# Fitting a helical minibinder to the strands of Lipocalin 26

The site on Lipocalin 26, from Rhipicephalinae ticks, poses a problem of mixed chemistry. Its strands display valines and isoleucines among polar and basic side chains, while its loops carry both lysines and acids. A binder must cover the nonpolar surface without stranding charges or hydrogen-bonding groups away from water.

Target sequence: MLQVTSIIIACVCTFWVTPGDVFGDLQTRSENNGLDFFKVIQIHPNGVAILDTDEDGDLECLKAVRTKFEEGQAADYVWILKGLHGRPKRNITVHFKKADQPDRAIVAIDDDEDWKQESRLIYADYKNCAVVEIPYNDNTQCMLWTSEEAKDNVPSQCTEEFRKNCDKEVVAYDKATCNQV

Starting 64-residue minibinder: MTQEEREAEEVLRQVRALAAQGGSEADRKARKREAWRLIQEAELTMDDEEVIPYIHREYTEAFQ

The two are predicted to dock like this:
């Protein structure tokens, strides 16, 4: 009965490492596929947040527009926050700089000059979507973003990768709600 | 020109004036924070998703 679980762990590695090493290897397989944060930035001059992990729901109907781009080095996005459900309307700038690893970027928000936070690309199809960890309000948000063109037809692999890697699922984009704002 | 475009140009006039002042690096940082505050105040009544990014591009350029 439990043979399937043991076989999967054992069969993933010719010289078996600890189960943590096997699970760690499986957890990082998409990262080992050459994930490139600045390639996502280059491809997506704008984006729509689809799902996140923000239980307060203050990122609802969030759009991002790239306002600065230095290929492979730096970018800024403005996040347009509509102030729904009694929340204050607010626009913030998220600044990205090149990090030491290509699947990451160094992050600052608004006028933060410390640049001590980091964002990690978890998944990208380099066309329709990306799943990213982004620092926000002293927490790391796990977010699914799409292009504008894909927001109403999100590829199933995008949502599957979000669900695998993020521990909550909060809807940020709902067509009926977000088209009225 | 729309109302929001006029409001954007008014706040940007103030932002550019703050950016053009001389002084120490600390003075420049303080002016940048004040410019940011002015932008946030102006954007409270804006909904135009093209005007808002335009303001932010101009702010970034002014303080480069």
């Amino acid at each position: 009965m439990l043979q399937v679980t043991s076989i999967i762990i054992a069969c993933v590695c010719t010289f078996w490492v600890t189960p943590g090493d096997v699970f760690g290897d499986l957890q990082t397989r998409s990262e080992n596929n050459g994930l490139d944060f600045f390639k996502v930035i280059q491809i997506h001059p704008n984006g729509v947040a689809i799902l996140d992990t923000d239980e307060d729901g203050d990122l609802e109907c969030l759009k991002a527009v790239r306002t600065k781009f230095e290929e492979g080095q730096a970018a800024d996005y403005v996040w347009i926050l509509k102030g729904l459900h009694g929340r204050p309307k607010r626009n913030i700038t998220v600044h990205f700089k090149k990090a030491d690893q290509p699947d990451r970027a160094i992050v600052a928000i608004d006028d933060d000059e410390d640049w001590k936070q980091e964002s990690r690309l978890i998944y990208a199809d380099y066309k329709n979507c990306a799943v990213v960890e982004i620092p926000y309000n002293d927490n790391t948000q796990c977010m699914l973003w799409t292009s504008e063109e894909a927001k109403d037809n999100v590829p199933s692999q995008c949502t599957e990768e979000f669900r695998k890697n993020c521990d909550k699922e909060v809807v940020a984009y709902d067509k009926a709600t977000c088209n009225q704002v | 020109m729309t109302q929001e475009e006029r409001e954007a140009e008014e706040v940007l006039r103030q932002v550019r004036a703050l950016a053009a002042q001389g002084g120490s690096e600390a003075d420049r940082k303080a002016r940048k924070r004040e410019a940011w505050r002015l932008i946030q105040e102006a954007e409270l009544t804006m909904d135009d998703e093209e005007v808002i990014p335009y303001i932010h591009r101009e702010y970034t350029e002014a303080f480069q």

None of these binders has been made or assayed; all structures and binding effects are computed.

In the starting model, the binder's helix 2 meets target Asn91 and the target's acidic Asp110, Asp111 and Glu113. The following loop meets target Lys89, and helix 3 crosses target Val65, Val78 and Ile80. Each mutant is compared with the baseline, the best design up to that point. Residues belong to the binder unless marked as the target's.

## K29R, E43P and E49Q

In the predictions, K29R, E43P and E49Q together appear to compromise binding severely. In the baseline, Lys29 pairs with target Glu113, Glu43 hydrogen-bonds to target Asn91, and Glu49 forms salt bridges with target Lys63 and Lys82. The mutant cannot be placed reliably, but Gln49 lacks the charge for those bridges, and Pro43 may distort helix 2.

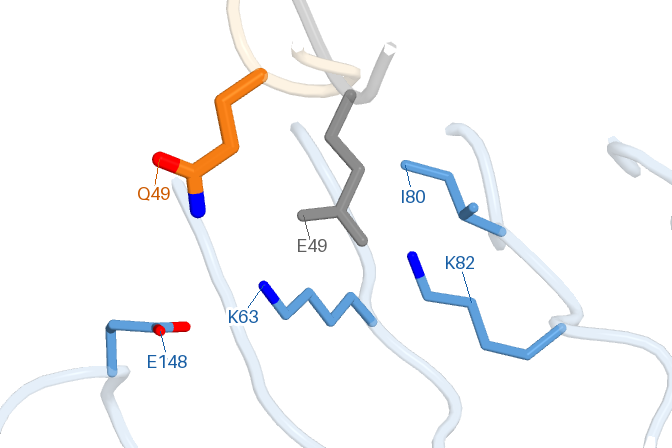
E49Q, with the old side chain in gray, the new in orange, and target Lys63, Ile80 and Lys82 in blue. In every panel, a dashed line is a polar contact in that particular model; only those that persist from model to model count as bonds in the text.

## R33H, W36N and E49W

The predicted affinity of the R33H, W36N, E49W mutant comes out behind the baseline. Its binding geometry is uncertain. Plausibly, His33 cannot keep Arg33's salt bridge to target Asp111, Asn36 covers target Asp110 less well than tryptophan, and Trp49 leaves the target lysines without a countercharge.

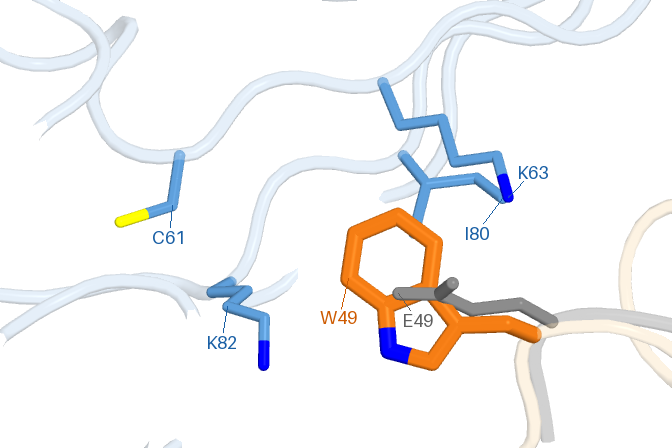
E49W beside target Lys63, Ile80 and Lys82.

## E49M and P53L

With E49M and P53L in place, the binder is predicted to underperform the baseline by far, and no dependable pose emerges. Methionine could imitate Glu49's packing against target Ile80, but not its charge. Leucine may be too bulky where Pro53 rests on target Val65 and Val78.

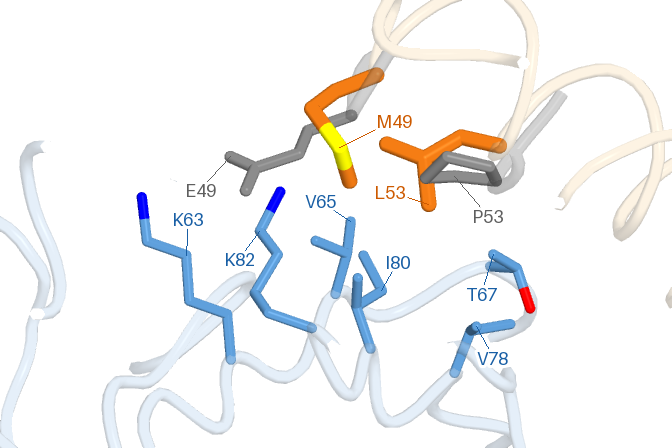
E49M and P53L with target Lys63, Val65, Val78, Ile80 and Lys82.

## R33K, P53E and R57V

As a result of R33K, P53E and R57V, predicted affinity decreases. The new contacts are unresolved. Lys33 preserves a positive charge, but Glu53 would bring a carboxylate to the target's valines, and the Val57 side chain cannot reproduce Arg57's hydrogen bond to the backbone of target Arg66.

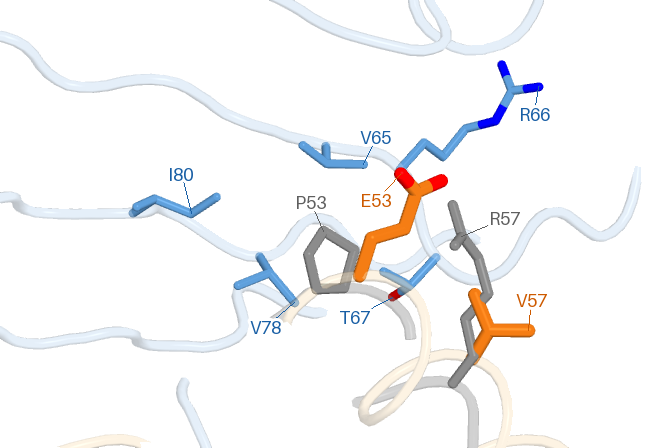
P53E and R57V with target Val65, Arg66, Thr67 and Val78.

## K29Q and E43M

By computation, K29Q with E43M appears to weaken binding. Gln29 gives up the salt bridge to target Glu113, and Met43 lies against target Asn91 in place of a hydrogen bond. Ile52 gains packing with target Ile80 and His56 a hydrogen bond to target Thr67, apparently too little compensation.

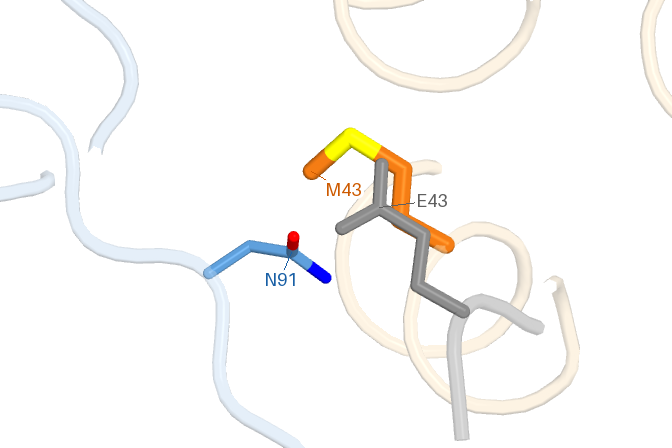
E43M beside target Asn91.

## K32R, Y59F and T60V

Set against the baseline, the K32R, Y59F, T60V mutant falls behind in modelled affinity. Arg32 acquires a salt bridge to target Glu113, and Val60 settles against target Lys68, which threonine only grazes. Position 59 makes no lasting contact with either ring. These contacts do not explain the decline.

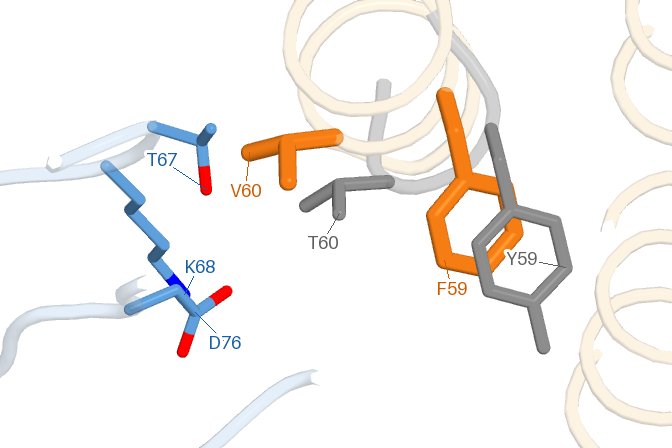
T60V and Y59F with target Thr67, Lys68 and Asp76.

## R33V, D47E and I52F

Carrying R33V, D47E and I52F, the binder is expected to underperform the baseline. Without a trustworthy pose, the causes are conjectural. Val33 cannot pair with target Asp111, Glu47 lengthens the loop acid that meets target Lys89, and Phe52 may crowd target Asn91, where isoleucine fits.

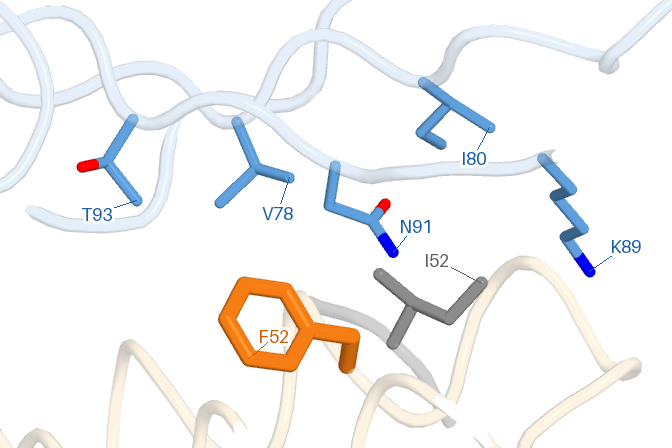
I52F among target Val78, Ile80, Lys89 and Asn91.

## E49M and I52Q

Following E49M and I52Q, computed affinity drops steeply, and the binder's position is uncertain. The charge facing target Lys63 and Lys82 is again removed, while a polar amide replaces the hydrocarbon against target Asn91. Either change to helix 3 could contribute.

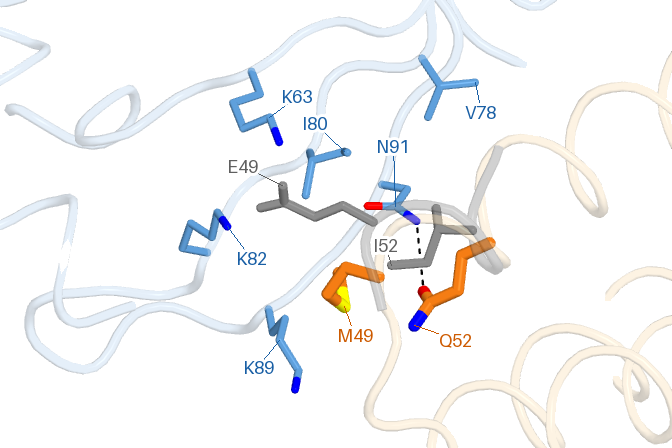
E49M and I52Q with target Lys63, Ile80, Lys82 and Asn91.

## L44Q and E49D

In the predictions, L44Q with E49D appears to boost binding. Leu44, on helix 2, scarcely reaches target Lys89, whereas the Gln44 amide hydrogen-bonds to its backbone. Asp49, though shorter than glutamate, keeps the salt bridges to target Lys63 and Lys82.

Elsewhere, Pro53 and His56 gain packing, while Met46 and Arg57 lose hydrogen bonds. The benefit may come from the new amide, a closer seating of helix 3, or both. This mutant becomes the baseline.

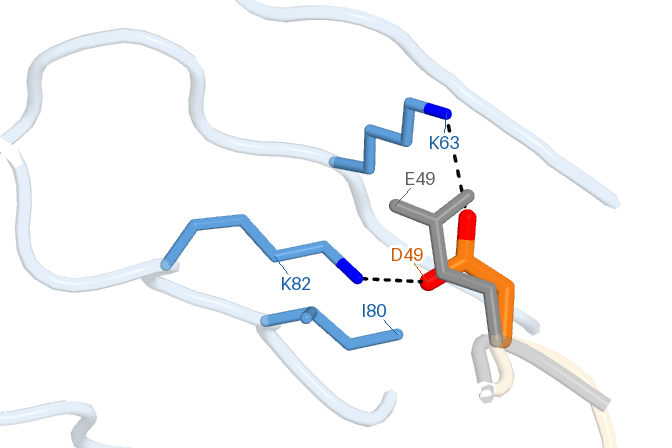
E49D beside target Lys63, Ile80 and Lys82.

## E43Y and D49P

The predicted affinity of the E43Y, D49P mutant comes out far behind the baseline. No clear arrangement is found, but Pro49 cannot pair with the target lysines, and the large Tyr43 ring may disturb the fit at target Asn91.

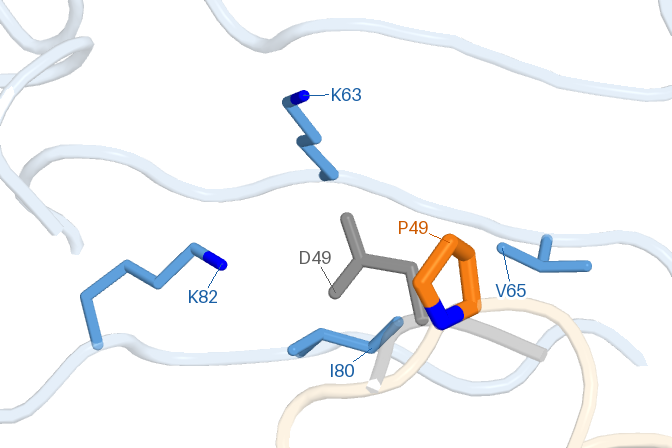
D49P with target Lys63, Val65, Ile80 and Lys82.

## E43K, D49N and T60R

With E43K, D49N and T60R, the binder is predicted to fall far short of the baseline, and its contacts cannot be assigned. Asn49 retains aspartate's approximate shape without its charge. Lys43 replaces an acid at target Asn91, and Arg60 a peripheral threonine. Each swap makes the binder more positive, which probably suits this lysine-rich surface poorly.

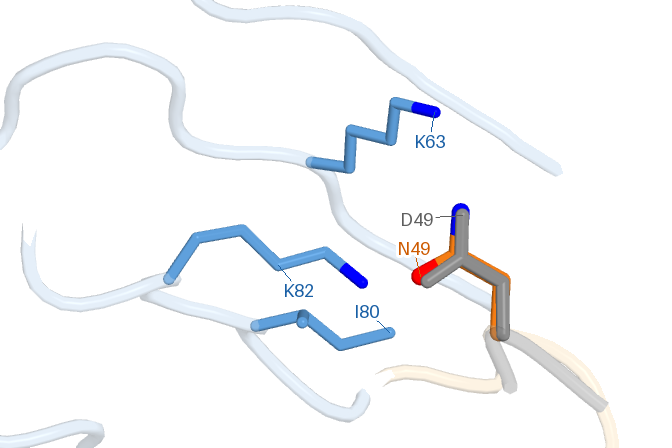
D49N, laid onto the baseline pose, with target Lys63, Ile80 and Lys82.

## E43Q, I52S and H56F

As a result of E43Q, I52S and H56F, modelled affinity decreases sharply. In the baseline, His56 lies against target Val78, Asn91 and Ile92 and hydrogen-bonds to target Thr93. The new geometry is unreliable, but a phenyl ring cannot make that bond, and Ser52 offers little packing surface. Gln43 could in principle still bond to target Asn91.

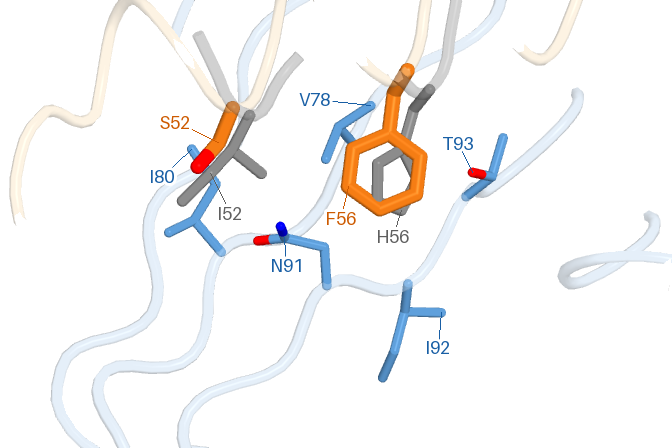
H56F and I52S with target Val78, Asn91, Ile92 and Thr93.

## E43I, D47S and P53I

By computation, E43I, D47S and P53I appear to impair binding greatly. Ile43 trades a hydrogen bond for packing against target Arg90 and Asn91. Ser47 loses Asp47's salt bridge to target Lys89 and its backbone hydrogen bond to target Lys82. Ile53 still touches target Val65 and Ile80, but no longer target Val78. Asp49, Ile52 and His56 also lose packing, suggesting that the branched side chain may displace helix 3.

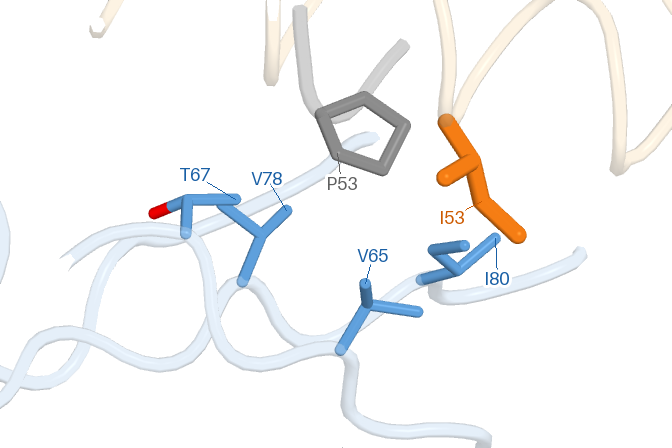
P53I among target Val65, Thr67, Val78 and Ile80.

## I52S and H56I

Against the baseline, the I52S, H56I mutant trails by a wide margin in predicted affinity. It has no well-defined pose. Ile56 lacks the ring nitrogen that bonds to target Thr93, and Ser52 removes bulk beside target Asn91. Because serine accompanies both this swap and H56F, the two positions' effects cannot be separated.

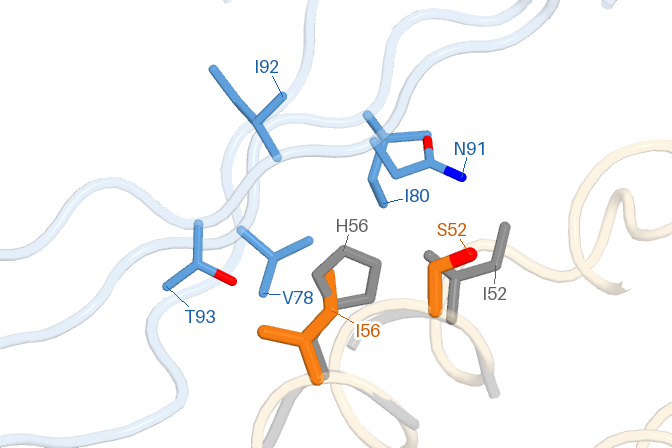
H56I and I52S, laid onto the baseline pose, with target Val78, Asn91, Ile92 and Thr93.

## W36Y, E43M and E50P

With W36Y, E43M and E50P in place, the binder is predicted to outbind the baseline. Trp36 simply leans on target Asp110. Tyr36 hydrogen-bonds to target Thr93 and Asp110 and nestles against them and target Asp111, probably because a hydroxyl that both donates and accepts suits this polar patch.

Met43 keeps packing against target Asn91 but loses glutamate's hydrogen bond, and Pro50, like Glu50, makes no persistent contact. Salt bridges to target Lys63 and Lys89 lapse. Tyrosine is a plausible contributor, though its effect is not isolated. All three swaps enter the baseline.

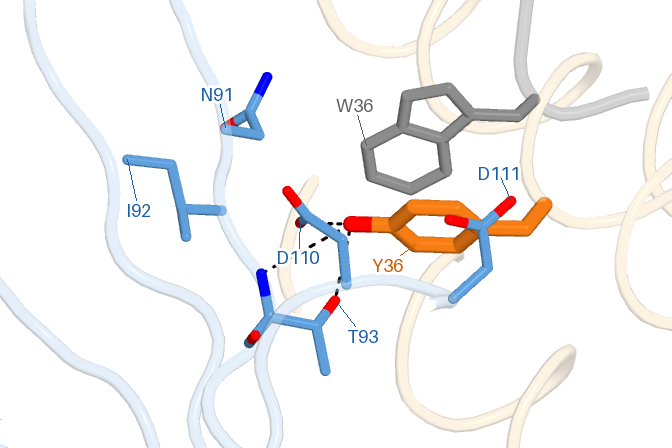
W36Y with target Thr93, Asp110 and Asp111.

## R13A, K29R and P53A

Following R13A, K29R and P53A, predicted affinity increases. Position 13, on helix 1, and position 29 have no stable target contact before or after. Ala53 keeps proline's contact with target Val65 but releases target Ile80. Meanwhile, Asp47 regains its salt bridge to target Lys89 and Asp49 its bridge to target Lys63, although Tyr36 loses a bond to the backbone of target Thr93. A small, helix-favoring alanine may let this region settle better. The three swaps are carried forward.

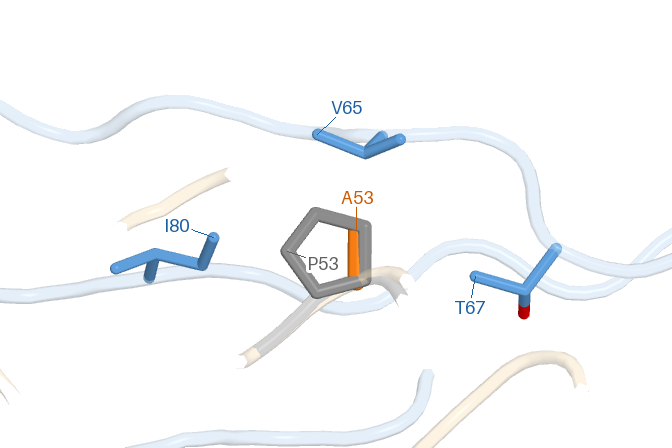
P53A beside target Val65, Thr67 and Ile80.

## Y36W, Q44H and D49G

In the predictions, Y36W, Q44H and D49G appear to compromise binding heavily, leaving no credible placement. Trp36 lacks the hydroxyl that engages target Thr93 and Asp110, His44 may miss the backbone of target Lys89, and Gly49 has no side chain for target Lys63 and Lys82.

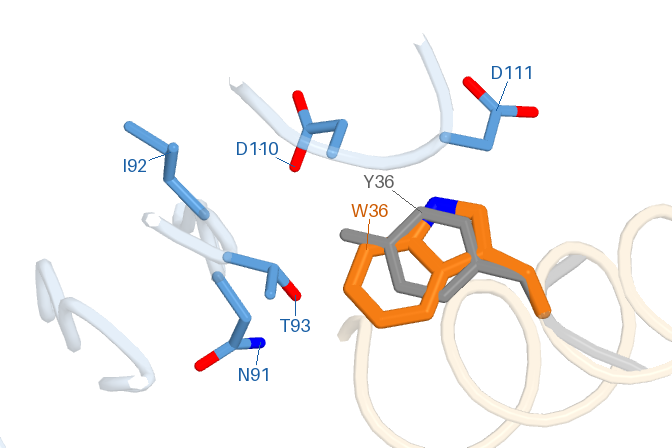
Y36W, laid onto the baseline pose, with target Thr93, Asp110 and Asp111.

## The resulting design

The best design carries R13A, K29R, W36Y, E43M, L44Q, E49D, E50P and P53A. It is predicted to bind far better than the start, with a confidently modelled interface.

Final sequence: MTQEEREAEEVLAQVRALAAQGGSEADRRARKREAYRLIQEAMQTMDDDPVIAYIHREYTEAFQ

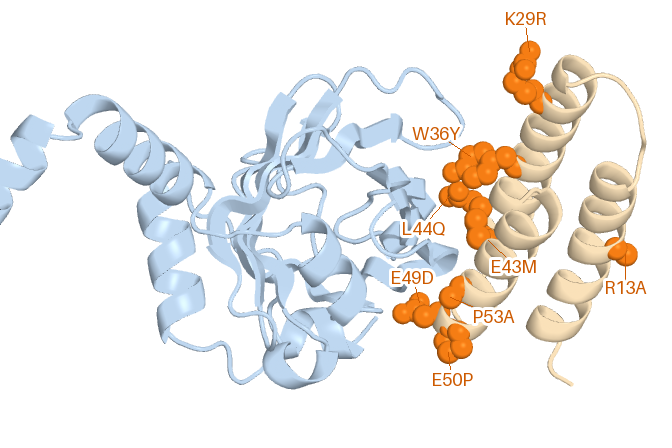
The final complex, with the target pale blue, the binder pale orange, and side chains that differ from the start as orange spheres.

## What this target wants

Because every mutant combines swaps, preferences at single positions are inferences. On helix 2, the predictions favor tyrosine at 36 for target Thr93 and Asp110, and glutamines at 40 and 44 for the backbone of target Asn91 and Lys89. Methionine is accommodated at 43. They also favor aspartates at 47 and 49, facing target Lys89, Lys63 and Lys82.

Along the rest of helix 3, the favored pattern is isoleucine at 52 against target Ile80, a small residue at 53 over target Val65, and histidine at 56 bonding to target Thr67 and Thr93. Arg57 adds a hydrogen bond to the backbone of target Arg66.

The predictions argue against bulky or charged residues at 53, polar replacements at 52 and nonpolar ones at 56. Above all, they favor keeping an acid at 49, since every mutant without one is computed to bind less well.